Student: A tyrosine stands out among the acidic residues on the helical side of this site, which belongs to a Bacillus DUF5348 domain-containing protein.

The target is: MSNEFKQLLDLAKELAPKLQKFSELYEDVERVTSPSELTMEERYQLNVLLRVGEKLDDASYGLNNMVKPVQTSGTLEKNYETGRYEVNGISLSSGYPVEYLSELDKCYIPSRIEHNGDDYYIVALGREEDIDGVRVRIKK

The starting nanobody is: EVQLVESGGGQVETGGSLRLSCQASGSLHRIEAMAWFRQRPGKEREFVATIEVADDATTYGSSVKGRFTISRDNAKSTVYLQMNSLKPEDTAVYYCYAALRHNGSWGQGTQVTVSS

The two are predicted to dock like this:
């Protein structure tokens, strides 16, 4: 790892909690703010924040997920009695975050479990891809 | 954040019908799909039906296909589950689920009891 990469990683770890706070405040402002009660400059500021807020929310999610510790890793196995996939005694359902090991990218890819009507799948791997036997990890 | 509130559960006899509702609130623009799951006594939570927000495409679990219909009303931010030809095996807590861009949101559930 280059010195520049290490510095970027350290900065990302500092930014993660600030972005989390931004996302929480952004949701509060979106919920409670009436534009008709704002000054012209405040409406301008709100419009700018709305334009960039979704991008910053995506960044917040990505960085906060990156810095989370790995809880466990293993191979997904289908439980045919429940229809759900399990790893190391953890039964997974829709919305459950997972990262799968991509042999093409030679690293874990962040994603989650969802259901397509016939089976569970990993969103980033693909809606129709069989996930039985896929190497995954779970972050806490 | 998206919040989900289910209603319409209750007790009904075999062969009867019920209509469940799930009202969504909060950051509704983040919802990509709405779904129903259920948890039968002593079982894990299982898929029932889903509807995609973009094109209203629907998919059903095999045990309910032909008997249940999922639909939505954009104007009211509500998703429905019409349950017909109910069987005792349909007795469960029914949960509304919203698939968001990065995660999902669950309702608290509504009880459906189908008596013999």
């Amino acid at each position: 790892m280059s010195n520049e990469f290490k510095q970027l990683l350290d900065l990302a770890k500092e930014l993660a909690p600030k972005l989390q706070k931004f996302s929480e405040l952004y949701e509060d402002v979106e919920r409670v703010t009436s534009p008709s009660e704002l000054t012209m400059e405040e409406r301008y500021q709100l419009n700018v924040l709305l334009r960039v807020g979704e991008k910053l929310d995506d960044a917040s999610y990505g960085l906060n997920n990156m810095v989370k510790p790995v809880q466990t890793s293993g191979t997904l196995e289908k439980n045919y009695e429940t229809g759900r996939y399990e790893v190391n005694g953890i039964s997974l359902s829709s919305g459950y975050p997972v990262e799968y090991l991509s042999e093409l990218d030679k690293c874990y890819i962040p994603s989650r479990i969802e259901h397509n009507g016939d089976d569970y799948y990993i969103v980033a791997l693909g809606r129709e891809e069989d996930i039985d036997g896929v190497r995954v990890r779970i972050k806490k | 954040e998206v919040q989900l509130v289910e209603s319409g559960g209750g007790q009904v006899e075999t062969g009867g019908s019920l209509r469940l509702s799930c009202q969504a609130s909060g950051s509704l623009h983040r919802i990509e799909a709405m779904a129903w799951f259920r948890q039968r006594p002593g079982k894990e939570r299982e898929f029932v039906a889903t509807i995609e927000v973009a094109d209203d495409a629907t998919t059903y679990g095999s045990s309910v296909k032909g008997r249940f219909t999922i639909s939505r009303d954009n104007a009211k931010s509500t998703v429905y589950l019409q349950m017909n030809s109910l069987k005792p095996e349909d007795t469960a807590v029914y949960y509304c689920y919203a698939a968001l861009r990065h995660n999902g949101s669950w309702g608290q559930g509504t009880q459906v009891t189908v008596s013999s």

How do they meet?

Tutor: All structures and binding effects here are computed, not measured. With each chain numbered sequentially, that tyrosine is target Tyr61, touched by the binder's CDR3. This loop also reaches target Asp58, Ser94, Gly95, Arg112 and Glu114. CDR1 faces the acidic helices, CDR2 meets target Arg127, and framework residues add packing. We mutate only the binder, comparing each mutant with the template, the best design so far.

Student: Is predicted binding preserved, improved or reduced following Arg30→Lys/Glu32→Asp/Tyr97→Phe/Gly104→Asn?

Tutor: Greatly reduced, with no reliable placement on the target. In the template, binder Tyr97 rests against target Ser94, Gly95 and Glu114, hydrogen bonding to Glu114 and the Gly95 backbone. Phenylalanine lacks the hydroxyl for those bonds. But binder Arg30 also bridges to target Glu27 and Asp57, so the blame may be shared.

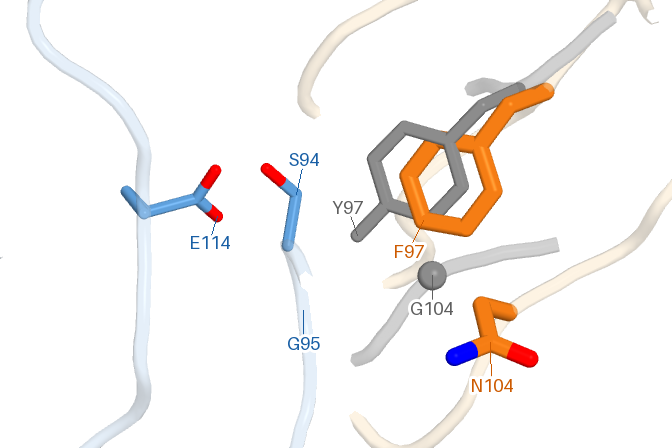
Tyr97→Phe and Gly104→Asn by target Ser94, Gly95 and Glu114, with old side chains gray, new ones orange and target residues blue. In every panel, a dashed line is a polar contact in that particular model; a bond that most other predictions lack is treated as absent in the text.

Student: A colleague expects Tyr97→Arg alone to bind more poorly. Is that so?

Tutor: Yes, predicted binding is far weaker, and the arrangement is uncertain. Arginine could in principle pair with target Glu114, but it apparently cannot replace a flat ring that packs while holding a hydroxyl in position.

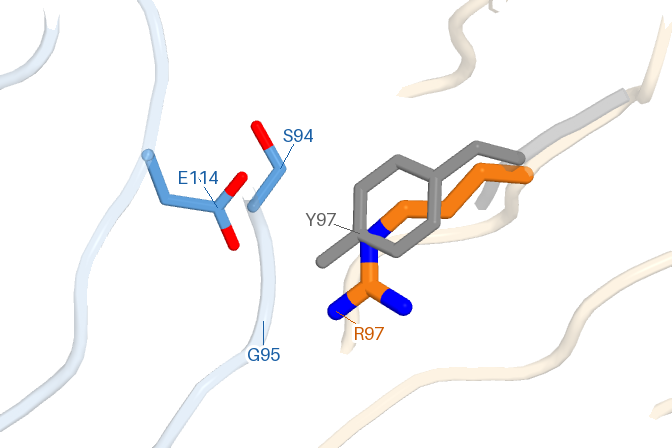
Tyr97→Arg by target Ser94, Gly95 and Glu114.

Student: Would the binder do better or worse after His29→Asn/Ala99→Ser/Asn103→Arg?

Tutor: Neither, it should be similar. Ser99 gains hydrogen bonds to target Arg112 and Glu114, and Arg103 forms a salt bridge with target Asp57. However, position 29 loses its hydrogen bond to target Glu54, and binder Arg30 lets go of target Glu27. Gains and losses may cancel, and the template stays.

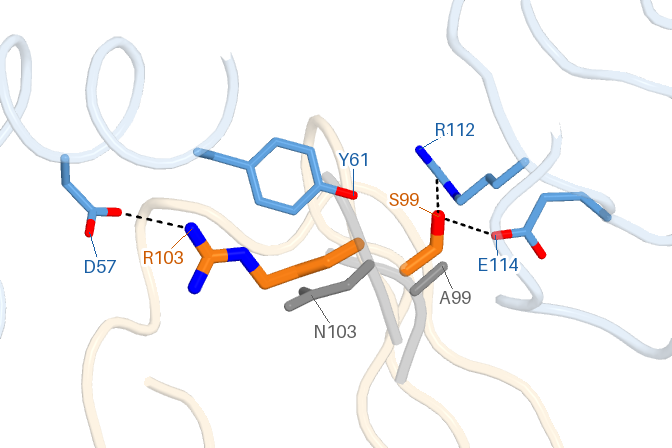
Asn103→Arg and Ala99→Ser by target Asp57, Tyr61, Arg112 and Glu114.

Student: In what direction, if any, would Leu28→Ile/His29→Arg/Val53→Ile/Asn103→His move binding?

Tutor: The prediction stays about level. Arg29 turns a hydrogen bond with target Glu54 into a salt bridge, without evident benefit. Neither isoleucine makes lasting contact, and His103 only grazes the target.

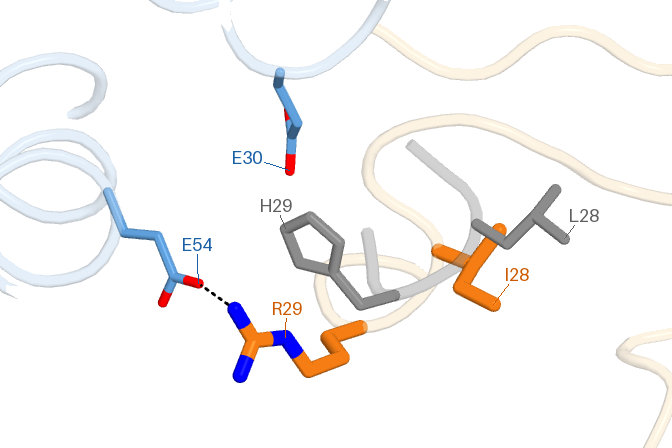
His29→Arg and Leu28→Ile by target Glu30 and Glu54.

Student: Does Tyr97→His/Leu100→Ile/Gly104→Thr preserve, improve or reduce binding?

Tutor: It reduces predicted binding and leaves the docking doubtful. Histidine is shorter than tyrosine and may not reach the same partners. The two branched replacements could also disturb CDR3, whose backbone at position 100 bonds to target Arg112.

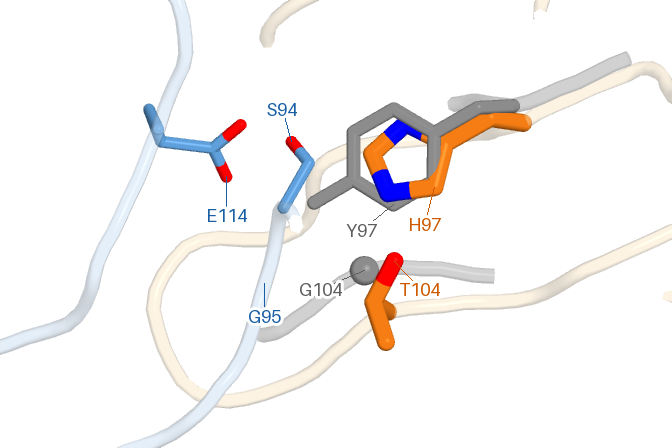
Tyr97→His and Gly104→Thr by target Ser94, Gly95 and Glu114.

Student: My colleague thinks Ala33→Glu/Ala99→Ser/Leu100→Ala/Asn103→Arg weakens binding. Do you agree?

Tutor: No, it is predicted to bind more strongly and becomes the template. Glu33 forms a salt bridge with target Arg127, where alanine made no lasting contact. Ser99 again bonds to target Arg112 and Glu114, while Arg103 pairs with target Asp57 and lies against Tyr61. Ala100 keeps the backbone bond, which needs no leucine side chain. Binder Arg30 also shifts from target Glu27 toward Glu54 and Asp58. No single mutation can claim the gain, especially as Ser99 and Arg103 already appeared in a neutral mutant.

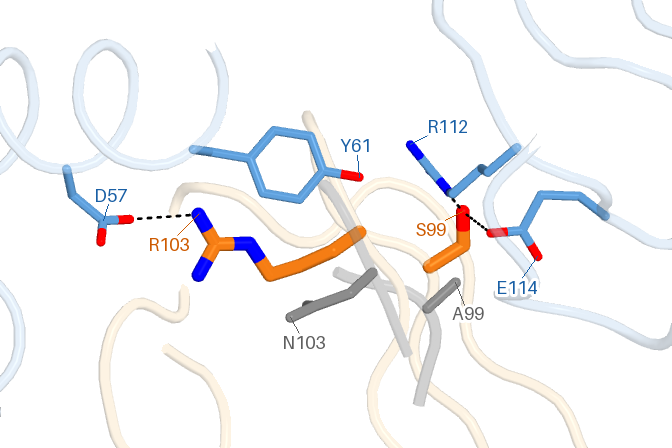
Asn103→Arg and Ala99→Ser by target Asp57, Tyr61, Arg112 and Glu114.

Student: Better or worse after His29→Asn/Arg30→Ser/His102→Ala?

Tutor: Better, by prediction, so all three carry forward. The binder gives up His29's hydrogen bond to target Glu54, Arg30's salt bridges to target Asp57 and Asp58, and His102's hydrogen bond to Asp58. Ala102 still touches Asp58 and keeps the backbone bond to target Arg112. Meanwhile binder Glu1 and Arg103 gain backbone-mediated hydrogen bonds with Asp57. Perhaps smaller side chains let the binder settle more comfortably against the helix.

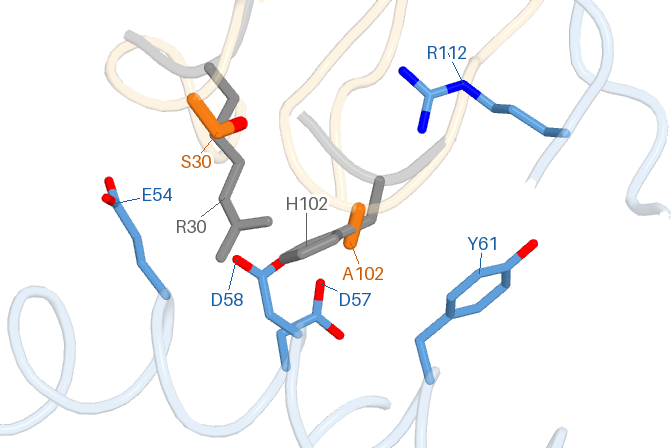
His102→Ala and Arg30→Ser by target Glu54, Asp57, Asp58, Tyr61 and Arg112.

Student: Which way, if any, would Asn29→Leu/Thr50→Pro/Ser99→Pro move binding?

Tutor: Sharply downward in the prediction, with no dependable complex. Proline removes the hydroxyl that Ser99 offers target Arg112 and Glu114. Positions 29 and 50 only brush the target, but either proline could distort the binder's backbone.

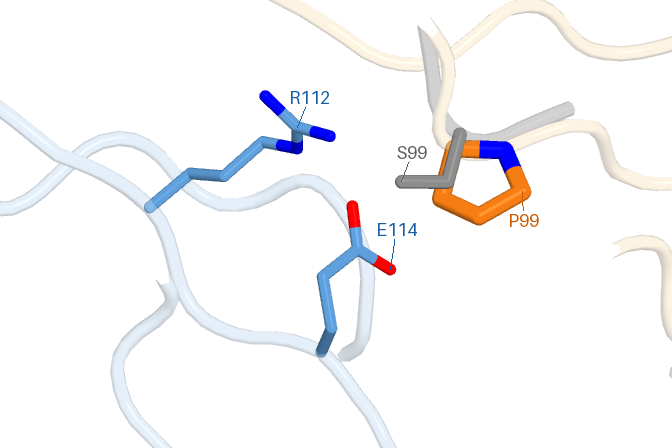
Ser99→Pro by target Arg112 and Glu114.

Student: Is binding preserved, improved or reduced with Asn29→Asp/Tyr97→Leu/Ser99→Thr/Arg103→Lys?

Tutor: Predicted binding is greatly reduced, and the placement is unclear. Leucine cannot make Tyr97's hydrogen bonds, Asp29 brings negative charge near target Glu54, and lysine lacks the flat head of arginine that suits target Tyr61. Any of these could contribute.

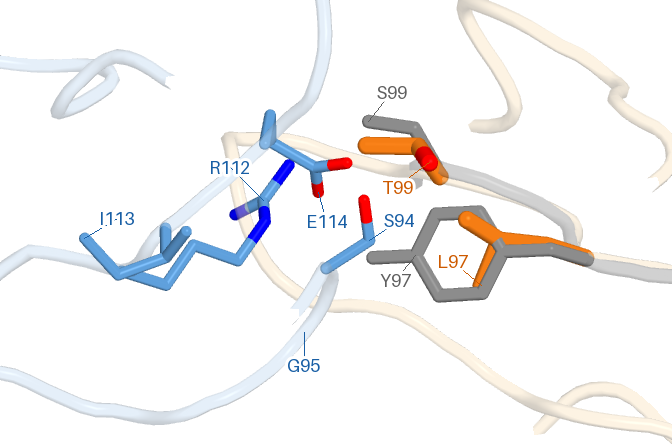
Tyr97→Leu and Ser99→Thr, overlaid on the template's pose, by target Ser94, Gly95, Arg112 and Glu114.

Student: Is my colleague right to expect poorer binding from Arg103→Gly?

Tutor: Yes, much poorer in the model, which finds no convincing fit. Glycine can neither pair with target Asp57 nor cover Tyr61, and may loosen the loop. Earlier designs managed with asparagine here, so the dependence may have grown once binder Arg30 and His102 were gone.

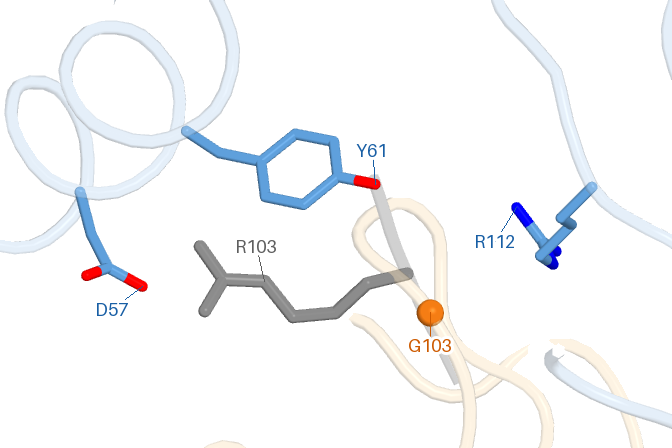
Arg103→Gly by target Asp57, Tyr61 and Arg112.

Student: Would Glu32→Lys make it bind better or worse?

Tutor: Better, according to the prediction, and it becomes the template. Neither side chain holds any contact with the target, so contacts do not explain this. Reversing the charge might suit the acidic site from a distance.

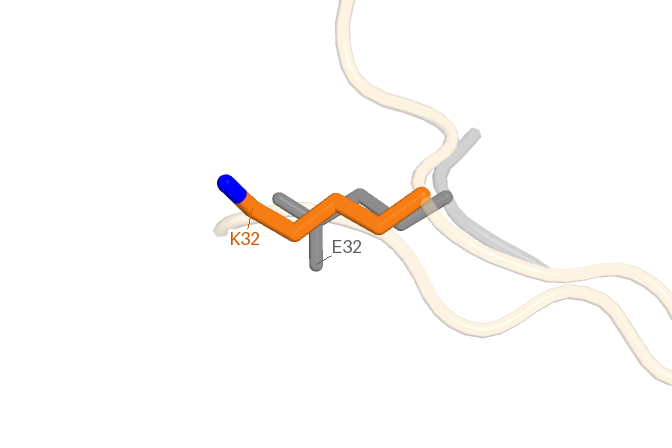
Glu32→Lys, with no target residue near enough to show.

Student: Where would Leu28→Ile take binding?

Tutor: It is expected to stay put, as does the template. Both similarly sized side chains merely skim target Glu54.

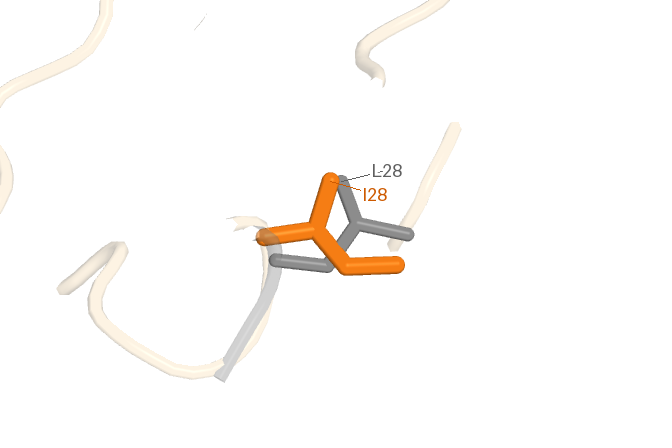
Leu28→Ile, with no target residue near enough to show.

Student: Does Asp55→Asn preserve, improve or reduce it?

Tutor: Predicted binding is preserved. This CDR2 position engages no target residue either way, and removing negative charge here brings no clear benefit.

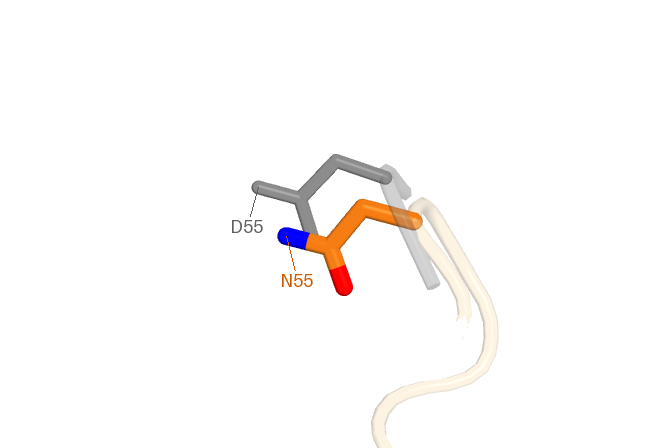
Asp55→Asn, with no target residue near enough to show.

Student: My colleague suspects Glu52→Asp/Val53→Ile/Ala57→Ser binds more poorly. Your opinion?

Tutor: No, computed binding is comparable, and the template stands. The shorter Asp52 loses the packing and salt bridge with target Arg127, while the other two stay off the interface. Binder Glu33 may be partner enough for that arginine.

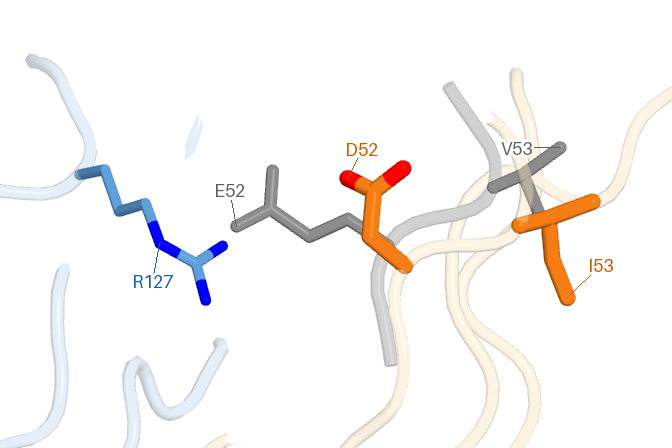
Glu52→Asp and Val53→Ile by target Arg127.

Student: Better or worse with Ser27→Ala/Thr50→Gly/Tyr97→Arg?

Tutor: Far worse, apparently, with no trustworthy modelled arrangement. Binder Ser27 had rested against target Glu54, and Thr50 had grazed target Arg127. Tyr97→Arg is the likeliest cause, since it was damaging alone.

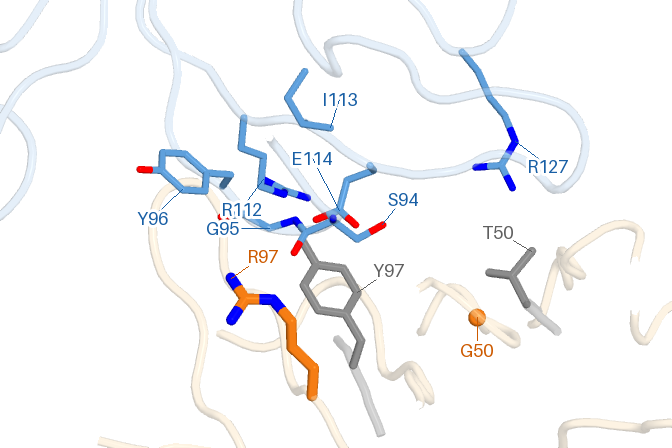
Tyr97→Arg and Thr50→Gly by target Ser94, Gly95, Glu114 and Arg127.

Student: In what direction, if any, would Thr59→Asn/Ser99→Leu/Arg101→Lys move binding?

Tutor: Steeply downward, as predicted, and the binder's position becomes uncertain. Leucine puts nonpolar bulk where Ser99 bonds to target Arg112 and Glu114. The other mutations could upset Thr59's packing on target Gly117 and Arg101's salt bridge with target Asp58, so the cause is unresolved.

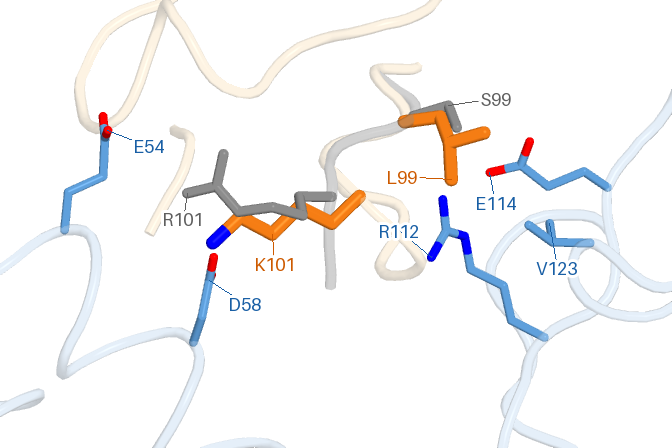
Arg101→Lys and Ser99→Leu, overlaid on the template's pose, by target Glu54, Asp58, Arg112 and Glu114.

Student: Which design is best overall?

Tutor: The one carrying His29→Asn/Arg30→Ser/Glu32→Lys/Ala33→Glu/Ala99→Ser/Leu100→Ala/His102→Ala/Asn103→Arg. It is predicted to bind far better than the start, with moderate confidence in its interface.

Its sequence is: EVQLVESGGGQVETGGSLRLSCQASGSLNSIKEMAWFRQRPGKEREFVATIEVADDATTYGSSVKGRFTISRDNAKSTVYLQMNSLKPEDTAVYYCYASARARGSWGQGTQVTVSS

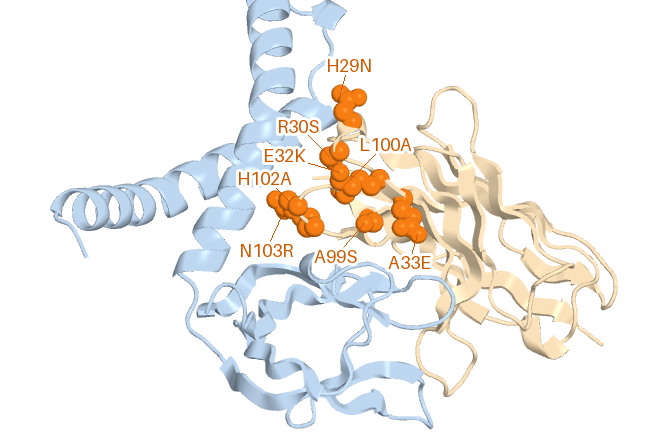
The final complex, with the target pale blue, the binder pale orange and the changed side chains as orange spheres.

Student: So what does this target want from a binder?

Tutor: The predictions favor tyrosine at binder position 97, against target Ser94, Gly95 and Glu114, and arginine at 103, against target Asp57 and Tyr61. Single mutations support both, and lysine at 32 too, although it makes no contact.

With less direct evidence, they favor serine at 99 for target Arg112 and Glu114, arginine at 101 for target Asp58, and an acid such as Glu33 for target Arg127. Small side chains suffice at 30, and at 100 and 102, where the backbone does the bonding. Binder Phe37, Phe47 and Trp106 supply framework packing, and Glu44 pairs with target Arg84, though none was varied.

Avoid replacing Tyr97 or stripping Arg103 to glycine, and be wary of proline or bulk at 99. Extra salt bridges from CDR1 to the acidic helices do not by themselves promise stronger predicted binding.